Researcher: The target is 2-phospho-L-lactate guanylyltransferase from Euryarchaeota, with this sequence: MVTFVSEMRIPVVIPYKPIQPKTRLSCILTDEEREDFAFMMLRDVVNAVKNAGCSPLILATAPVELDDVPVRILEEGLNETINGFCEGNDEPLAIVMADLALADRSAILTLLTSGGDLAIAPGRGGGTNAIYVRSAKMFQAQYYGMSYEKHVRYGTDAGLMVKIIDSFRLYCDIDEQDDLIEVFIHNTGYSREWLISHGFEIAMKKSRIGVKRPGYE

The starting minibinder is: MRRYSLVYAAIRLAERVKAVTPDKELRRKRSAVYWRLAERIFKKKGTISDEDIERVFREARKV

Computed backbone of the complex, before any changes:
Amino acid sequence: MVTFVSEMRIPVVIPYKPIQPKTRLSCILTDEEREDFAFMMLRDVVNAVKNAGCSPLILATAPVELDDVPVRILEEGLNETINGFCEGNDEPLAIVMADLALADRSAILTLLTSGGDLAIAPGRGGGTNAIYVRSAKMFQAQYYGMSYEKHVRYGTDAGLMVKIIDSFRLYCDIDEQDDLIEVFIHNTGYSREWLISHGFEIAMKKSRIGVKRPGYE
Amino acid sequence: MRRYSLVYAAIRLAERVKAVTPDKELRRKRSAVYWRLAERIFKKKGTISDEDIERVFREARKV
Repeated sequence: MVTFVSEMRIPVVIPYKPIQPKTRLSCILTDEEREDFAFMMLRDVVNAVKNAGCSPLILATAPVELDDVPVRILEEGLNETINGFCEGNDEPLAIVMADLALADRSAILTLLTSGGDLAIAPGRGGGTNAIYVRSAKMFQAQYYGMSYEKHVRYGTDAGLMVKIIDSFRLYCDIDEQDDLIEVFIHNTGYSREWLISHGFEIAMKKSRIGVKRPGYE
Repeated sequence: MRRYSLVYAAIRLAERVKAVTPDKELRRKRSAVYWRLAERIFKKKGTISDEDIERVFREARKV
């Protein structure tokens, strides 16, 4: 007789684009480097999720392998897939974007412990960087395009207790060259090490620090 | 109660398949199978049982 025992942990869905990610970084990264760097950020987010005692699940647009983390390859839209996970599901669920390289255990726990039915961490430009729902069936995904407002409105219209998570580490997704200084300052994992090993340097520009990569202009 | 959502069932199946499938290409093929079968069961029944997980795991191993 074989006994398989494991504690039920909150699943955290991590949408991820392995192929041609982060196009706004093409000014300073090659195509292959954008894929590598996006993968380093994914590794850091997965570690933050695991360190918070949760079970990561990667929802990917193309094949990817990361340790023992389950991967679902998208065959339909992101919203449709997440809503399929939520339909009839009384269990808690979280969704955390793969480019939150600043996220750590404490930031994930802040998302999970708000006490509401639906916790929303906004992203820059009207997006949604993280979601926690106390019972998944209460949620309908409305990514992308002003999704923060859509998710808040959904929650209030459905009579849910909506909590807004004010967290710099969840708010600051890494999407553009100007974001990379935040990785140098706040990341202690794979993303920061990758930048250093690929020639990125801290630089001063009009009394503000930033990053540069010699040879890229 | 031994009832699983699709997501929890997939996590269990991933652990089981990983334990017996060291080759990553084969693991990917088996993953496609257990996702497809688990989704069918969940769509039909609204839940996944321990017996369902065992059956799906056995089918995935046939790959």

Modeller: Every structure and outcome here is computed, so each verdict reflects a predicted interface and not a measured affinity.

Researcher: What happens with Arg27 to Trp and Trp35 to Val in the binder's second helix? Arg27 forms a salt bridge with the target's Glu65. Trp35 lies against target Leu57, Arg72 and Phe85 and hydrogen-bonds to the Val71 backbone.

Modeller: The calculation strongly disfavors the pair, and no reliable binding arrangement emerges. Tryptophan cannot replace arginine's charge, while valine has neither the indole's broad surface nor its NH donor. Either loss could be responsible.

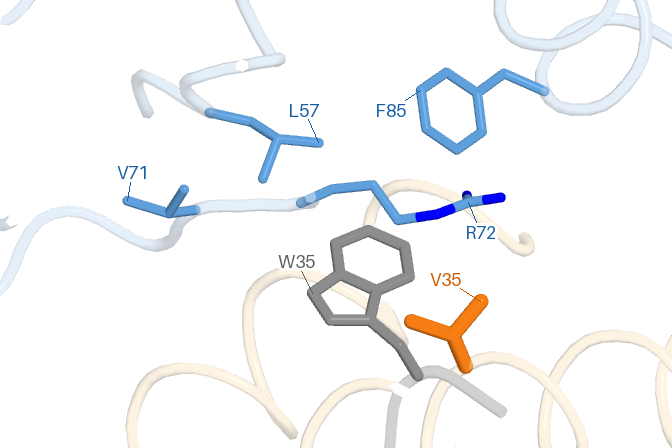
Trp35 to Val near target Leu57, Val71, Arg72 and Phe85, with the old side chain gray, the new one orange and target residues blue. Each close-up shows one of several predicted models, with close polar atoms joined by dashes; the text counts only contacts that most of the models share.

Researcher: What about Phe42 to Tyr, further along that helix? The phenylalanine only grazes the target's Glu87.

Modeller: That is expected to help, and the variant becomes the parent sequence. Tyr42 hydrogen-bonds to the Glu87 backbone. The added hydroxyl probably lets a ring that was already nearby engage this target loop.

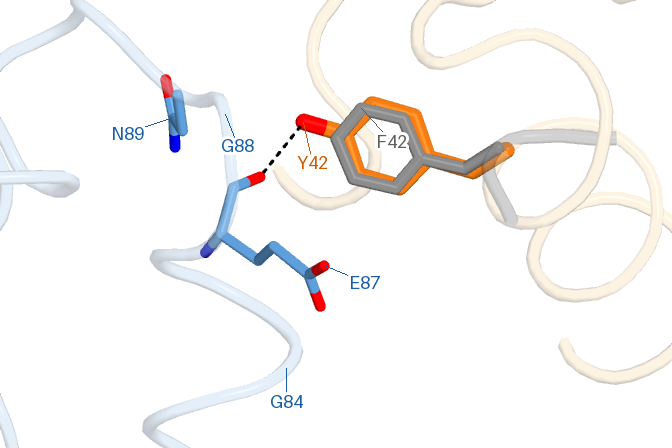
Phe42 to Tyr beside target Gly84, Glu87, Gly88 and Asn89.

Researcher: And Ser5 to Asn, in the loop before the binder's first helix? The serine makes slight contact with target Asn89.

Modeller: It is disfavored, so Ser5 stays. Asn5 rests against Asn89 and hydrogen-bonds to it, which looks like a gain. The contacts do not explain this result.

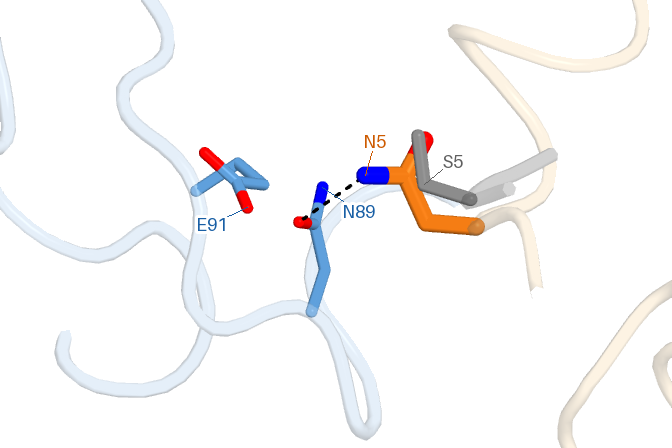
Ser5 to Asn near target Asn89 and Glu91.

Researcher: Take Arg2 to Glu with Tyr8 to Asp. Arg2, in the binder's opening loop, has no lasting target contact. Tyr8, in the first helix, sits against target Met8, Pro11 and Glu91 and hydrogen-bonds to the Arg9 backbone.

Modeller: This is expected to hurt badly. Glu2 still has no steady partner, and Asp8 only brushes Pro11 and Glu91. Aspartate is probably too short, and it brings negative charge toward Glu91, though the charge reversal at position 2 may also contribute.

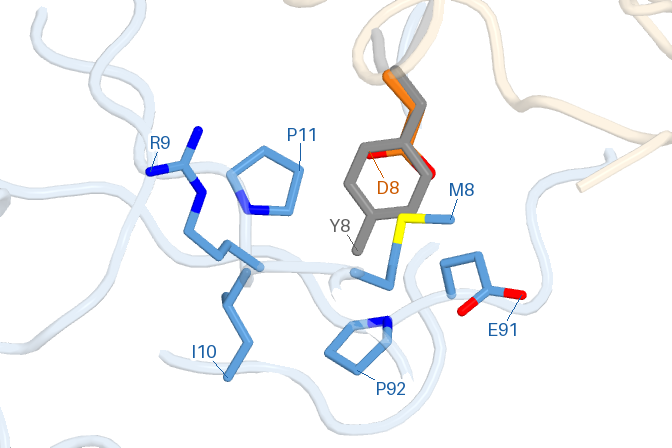
Tyr8 to Asp near target Met8, Arg9, Pro11 and Glu91.

Researcher: How does Tyr8 to Gly fare alongside Ser31 to Thr? Tyr8 has those same partners, while Ser31, in the second helix, just skims target Val71.

Modeller: The variant is heavily disfavored, with no dependable placement on the target. Glycine removes the side chain that made those contacts and can loosen a helix. That seems the likelier cause, but the threonine's effect is not separated from it.

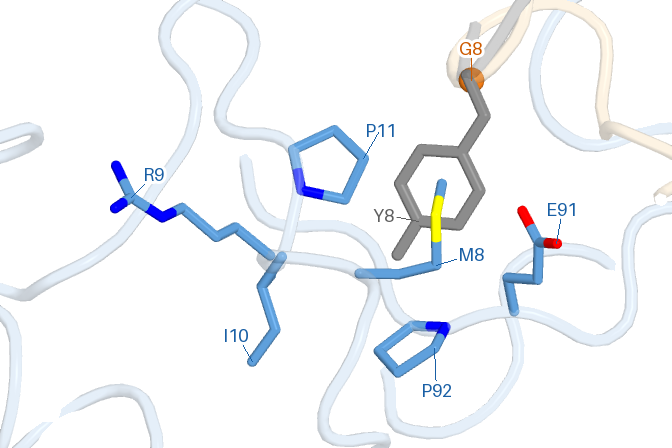
Tyr8 to Gly, overlaid on the parent's pose, near target Met8, Arg9, Pro11 and Glu91.

Researcher: Suppose Tyr8 to Gln comes with Trp35 to Tyr. The old residues contact the target around Pro11 and Phe85, respectively.

Modeller: The calculation comes down strongly against it. The binder shifts, leaving Gln8 grazing target Glu75 and Tyr35 against target Ile19 and Ala62. Binder Lys18 also leaves target Asp68, and binder Glu39 loses its salt bridge to Arg72. The replacements apparently cannot hold the original position, though I cannot divide the blame.

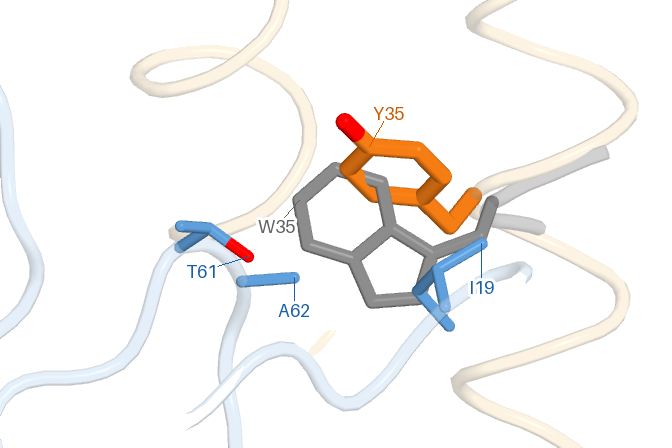
Trp35 to Tyr, with the parent overlaid on the variant's pose, near target Ile19, Thr61 and Ala62.

Researcher: What about Tyr8 to Arg with Lys18 to Arg, both in the first helix? Tyr8 touches target Met8, Arg9, Pro11 and Glu91, and Lys18 leans on Asp68.

Modeller: This pair is favored, and both mutations enter the parent sequence. Arg8 preserves the packing and the hydrogen bond to the Arg9 backbone, and adds a salt bridge to Glu91. Arg18 stays against Asp68 and hydrogen-bonds to the Asp67 backbone. Position 8 seems to need reach and a hydrogen-bond donor, with no requirement for a ring. Either arginine could supply the gain.

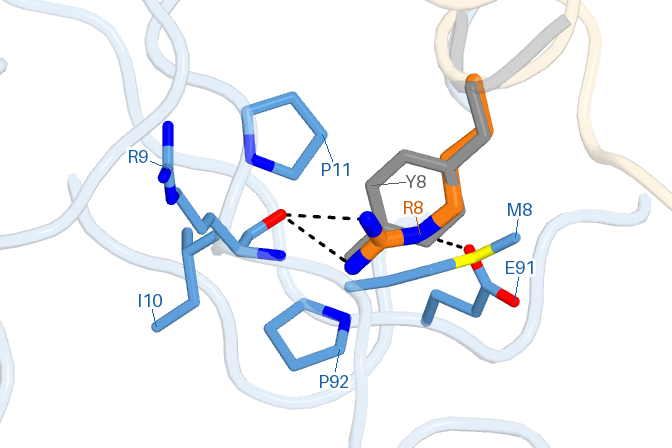
Tyr8 to Arg near target Met8, Arg9, Pro11 and Glu91.

Researcher: What does Trp35 to Val do alone? The tryptophan still spans target Leu57, Arg72 and Phe85 and bonds to the Val71 backbone.

Modeller: It is expected to hurt severely, and the binder finds no convincing position. This time the mutation is isolated. A small hydrophobic side chain presumably cannot stand in for a ring that both covers this surface and donates a hydrogen bond.

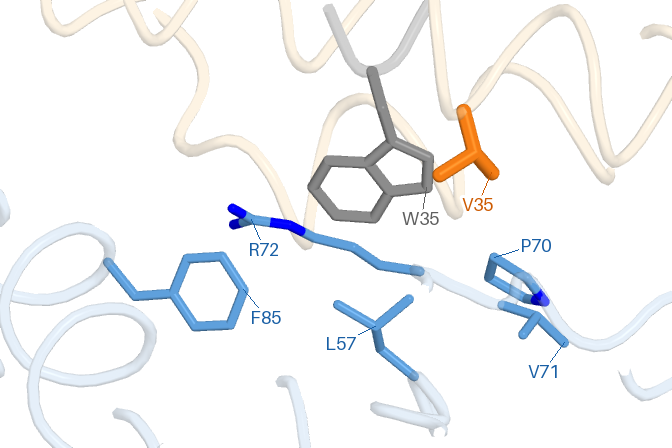
Trp35 to Val near target Leu57, Val71, Arg72 and Phe85.

Researcher: And Tyr42 to Phe? The binder's tyrosine currently hydrogen-bonds to the backbone of target Glu87.

Modeller: The calculation disfavors the reversal, so Tyr42 remains. Phe42 makes only glancing contact with Glu87 and Gly88. With the exchange now seen in both directions, the hydroxyl is the likely source of tyrosine's advantage.

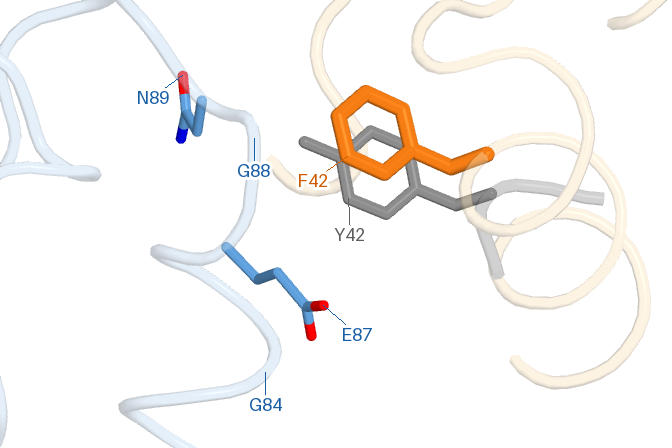
Tyr42 to Phe beside target Gly84, Glu87, Gly88 and Asn89.

Researcher: Consider Ser5 to Asn together with Ala14 to Tyr. Ser5 rests on target Asn89, and Ala14, in the first helix, touches Pro70.

Modeller: Together they are expected to help, giving a new parent sequence. Asn5 hydrogen-bonds to Asn89 and Glu91. Tyr14 lies along Asp68, Val69 and Pro70, hydrogen-bonding to the backbone at Asp68 and Val69. Binder Arg18 trades its Asp67 backbone bond for a salt bridge with Asp68. Tyrosine plausibly suits this loop by offering both a flat surface and a polar tip. Asn5 alone was disfavored, but in a different parent, so the credit remains unsettled.

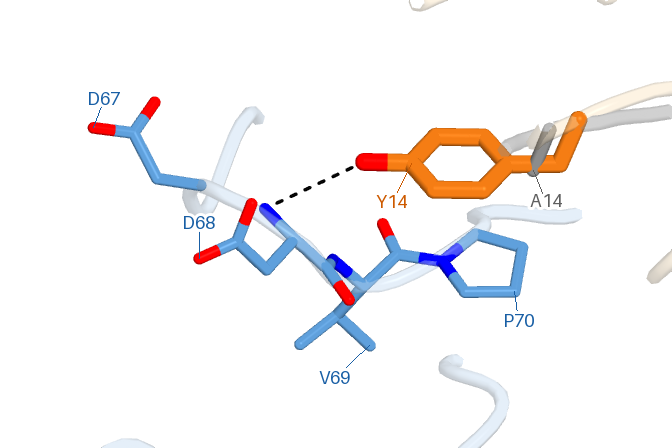
Ala14 to Tyr beside target Asp67, Asp68, Val69 and Pro70.

Researcher: What follows from Tyr14 to Leu, which replaces the ring lying along target Asp68, Val69 and Pro70?

Modeller: A large setback is predicted. Leu14 keeps only the Pro70 contact. Binder Arg18 loses its salt bridge, and Trp35 loses both Leu57 and its bond to Val71. Binder Ile11 now meets Leu57, while Glu39 comes near the like-charged target Glu76. Leucine's branched shape may fit poorly here and disturb the neighboring contacts.

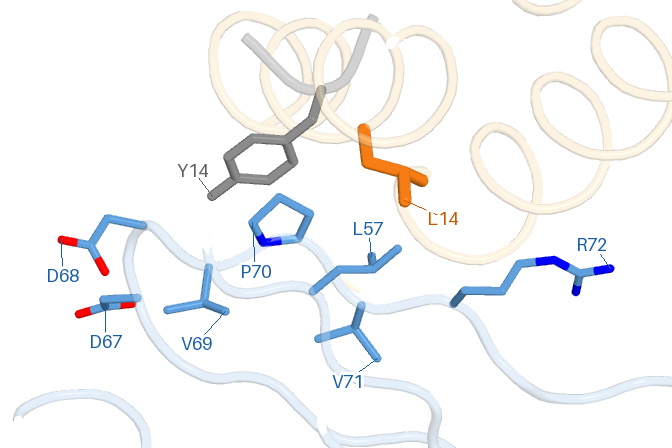
Tyr14 to Leu near target Leu57, Asp68, Val69, Pro70 and Val71.

Researcher: How about Leu6 to Ile and Ile11 to Thr, in the first helix? Leu6 contacts target Phe85, and Ile11 contacts Pro11.

Modeller: The combination is strongly disfavored. Ile6 still reaches Phe85, but Thr11 has no persistent partner. Putting a smaller, more polar residue beside the nonpolar proline ring is the more apparent problem, although the altered branching at position 6 could matter too.

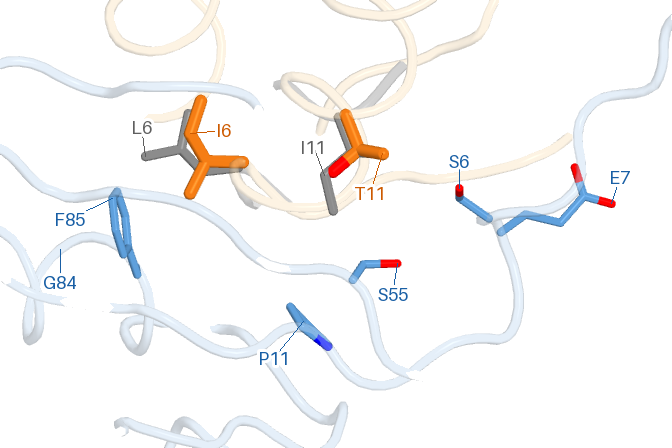
Leu6 to Ile and Ile11 to Thr near target Pro11, Ser55, Gly84 and Phe85.

Researcher: What of Tyr14 to Ile with Lys24 to Arg? Tyr14 covers the target loop from Asp68 to Pro70. Lys24, in the second helix, lies against Glu65 and forms a salt bridge with Asp67.

Modeller: These are expected to hurt considerably. Ile14 retains just Pro70, and Arg24 keeps Glu65 without the salt bridge. Binder Ile11 loses Pro11, while Arg18 swaps its Asp68 salt bridge for a bond to the Asp67 backbone. The resemblance to leucine suggests trouble with branched side chains at position 14, but Arg24 may share responsibility.

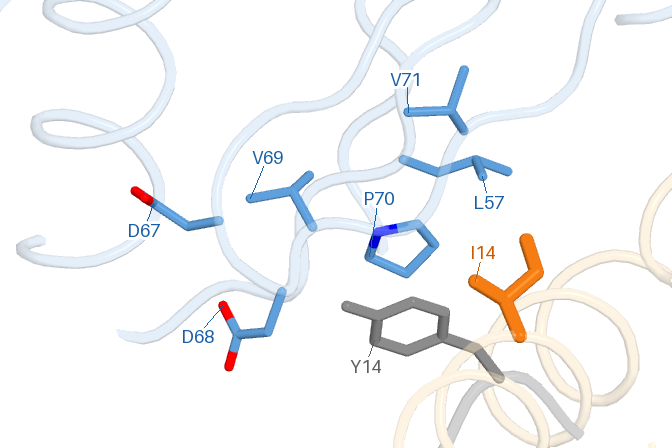
Tyr14 to Ile near target Asp68, Val69, Pro70 and Val71.

Researcher: And Lys24 to Glu with Arg27 to Glu? Lys24 engages target Glu65 and Asp67, while Arg27 now only brushes them.

Modeller: The calculation weighs heavily against this variant and yields no trustworthy complex. Both mutations replace positive charge with negative beside an acidic target loop, so repulsion is a reasonable explanation.

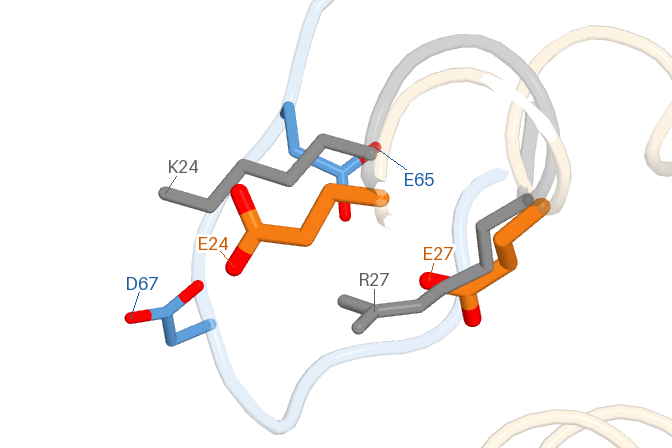
Lys24 to Glu and Arg27 to Glu, overlaid on the parent's pose, near target Glu65 and Asp67.

Researcher: What if Trp35 to Glu accompanies Glu39 to Trp, one helical turn away? Trp35 contacts target Leu57, Val71, Arg72 and Phe85, and Glu39 pairs with Arg72.

Modeller: The swap is expected to do substantial harm, and the binder's placement becomes uncertain. Although the composition is unchanged, a charge would face the largely nonpolar patch, and Arg72 would lose its original partner. Each side chain probably needs its own location.

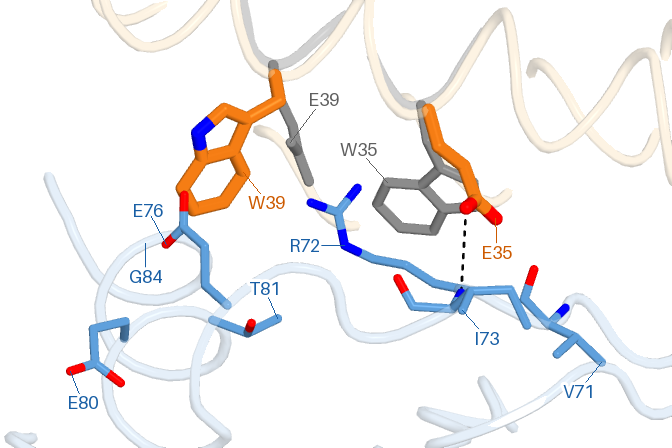
Trp35 to Glu and Glu39 to Trp near target Val71, Arg72, Glu76 and Gly84.

Researcher: How do Asn5 to Glu and Glu15 to Asp fare? Asn5 hydrogen-bonds to target Asn89 and Glu91. Glu15, in the first helix, has no regular target contact.

Modeller: They are sharply disfavored, with no well-defined docking. Glu5 would give up the amide donor and could repel Glu91. Aspartate also suits helices less well than glutamate, so Asp15 cannot be assumed harmless.

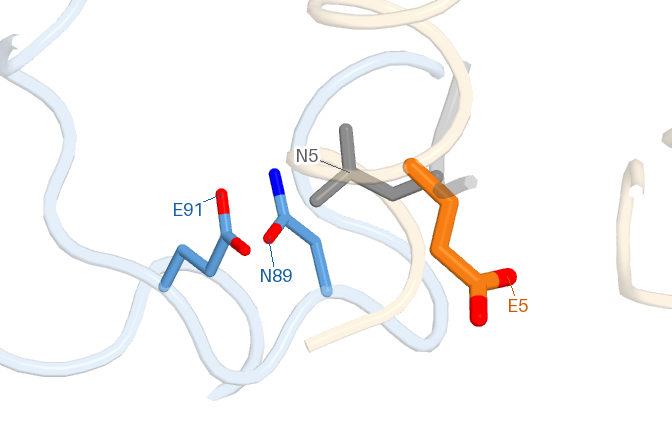
Asn5 to Glu, overlaid on the parent's pose, near target Asn89 and Glu91.

Researcher: What about Tyr14 to Ala with Lys24 to Arg? Tyr14 contacts target Asp68 through Pro70, and Lys24 contacts Glu65 and Asp67.

Modeller: The calculation is essentially indifferent, and the parent sequence stands. Ala14 touches only Pro70, and Arg24 only Glu65. Binder Arg18 gives up its Asp68 salt bridge but gains one with Glu65 and a bond to the Asp67 backbone, while Tyr42 gains a bond to the Gly88 backbone. These may offset the losses. Since Arg24 also accompanied Ile14, the comparison points to isoleucine as that variant's problem, and shows that tyrosine is not indispensable.

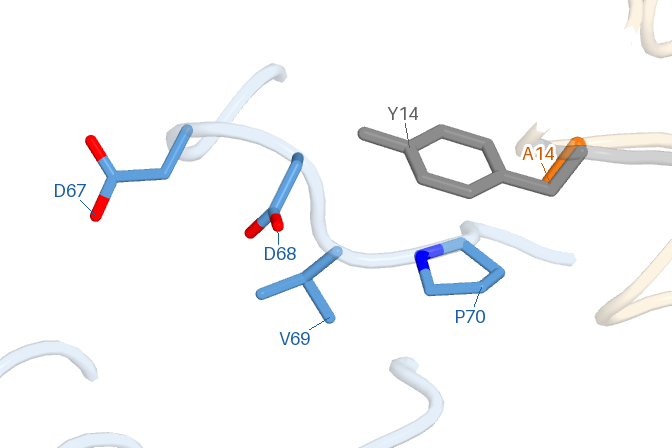
Tyr14 to Ala beside target Asp67, Asp68, Val69 and Pro70.

Researcher: Which design comes out best overall?

Modeller: The one carrying Ser5 to Asn, Tyr8 to Arg, Ala14 to Tyr, Lys18 to Arg and Phe42 to Tyr. It is strongly favored over the start, and its interface is predicted with confidence. Its sequence is: MRRYNLVRAAIRLYERVRAVTPDKELRRKRSAVYWRLAERIYKKKGTISDEDIERVFREARKV

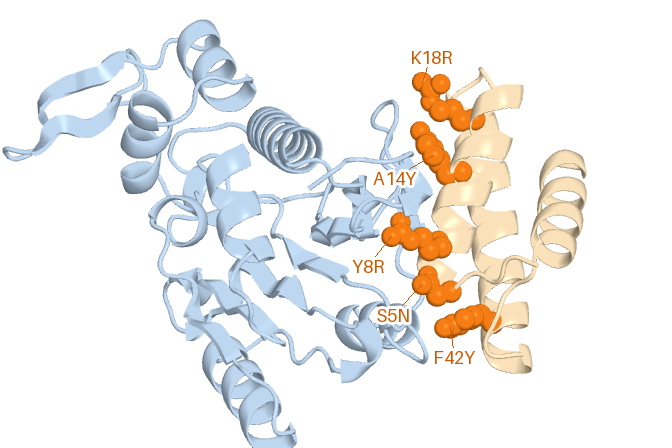
The final complex, with the target pale blue, the binder pale orange and side chains that differ from the start as orange spheres.

Researcher: So what does this target want from a binder?

Modeller: The predictions favor a nonpolar center, with binder Leu6, Val7 and Ile11 covering target Pro11 and Phe85. They also favor Trp35 lying across Leu57, Arg72 and Phe85 while bonding to the Val71 backbone. Position 8 needs a long donor that reaches the Arg9 backbone, and arginine there also pairs with Glu91.

Around that center, the favored design has Asn5 beside Asn89 and Glu91, although its own benefit is uncertain, and the Tyr42 hydroxyl at the Glu87 backbone. Its charges complement the target's, with Arg18 and Lys24 facing the acidic loop from Glu65 to Asp68, and Glu39 facing Arg72. Position 14 accommodates tyrosine, or alanine at least alongside Arg24.

The predictions argue against leucine or isoleucine at position 14 and against replacing Trp35. On the evidence of paired mutations, they also discourage Asp, Gly or Gln at position 8, threonine at position 11, and acidic side chains facing target Glu65, Asp67 or Glu91.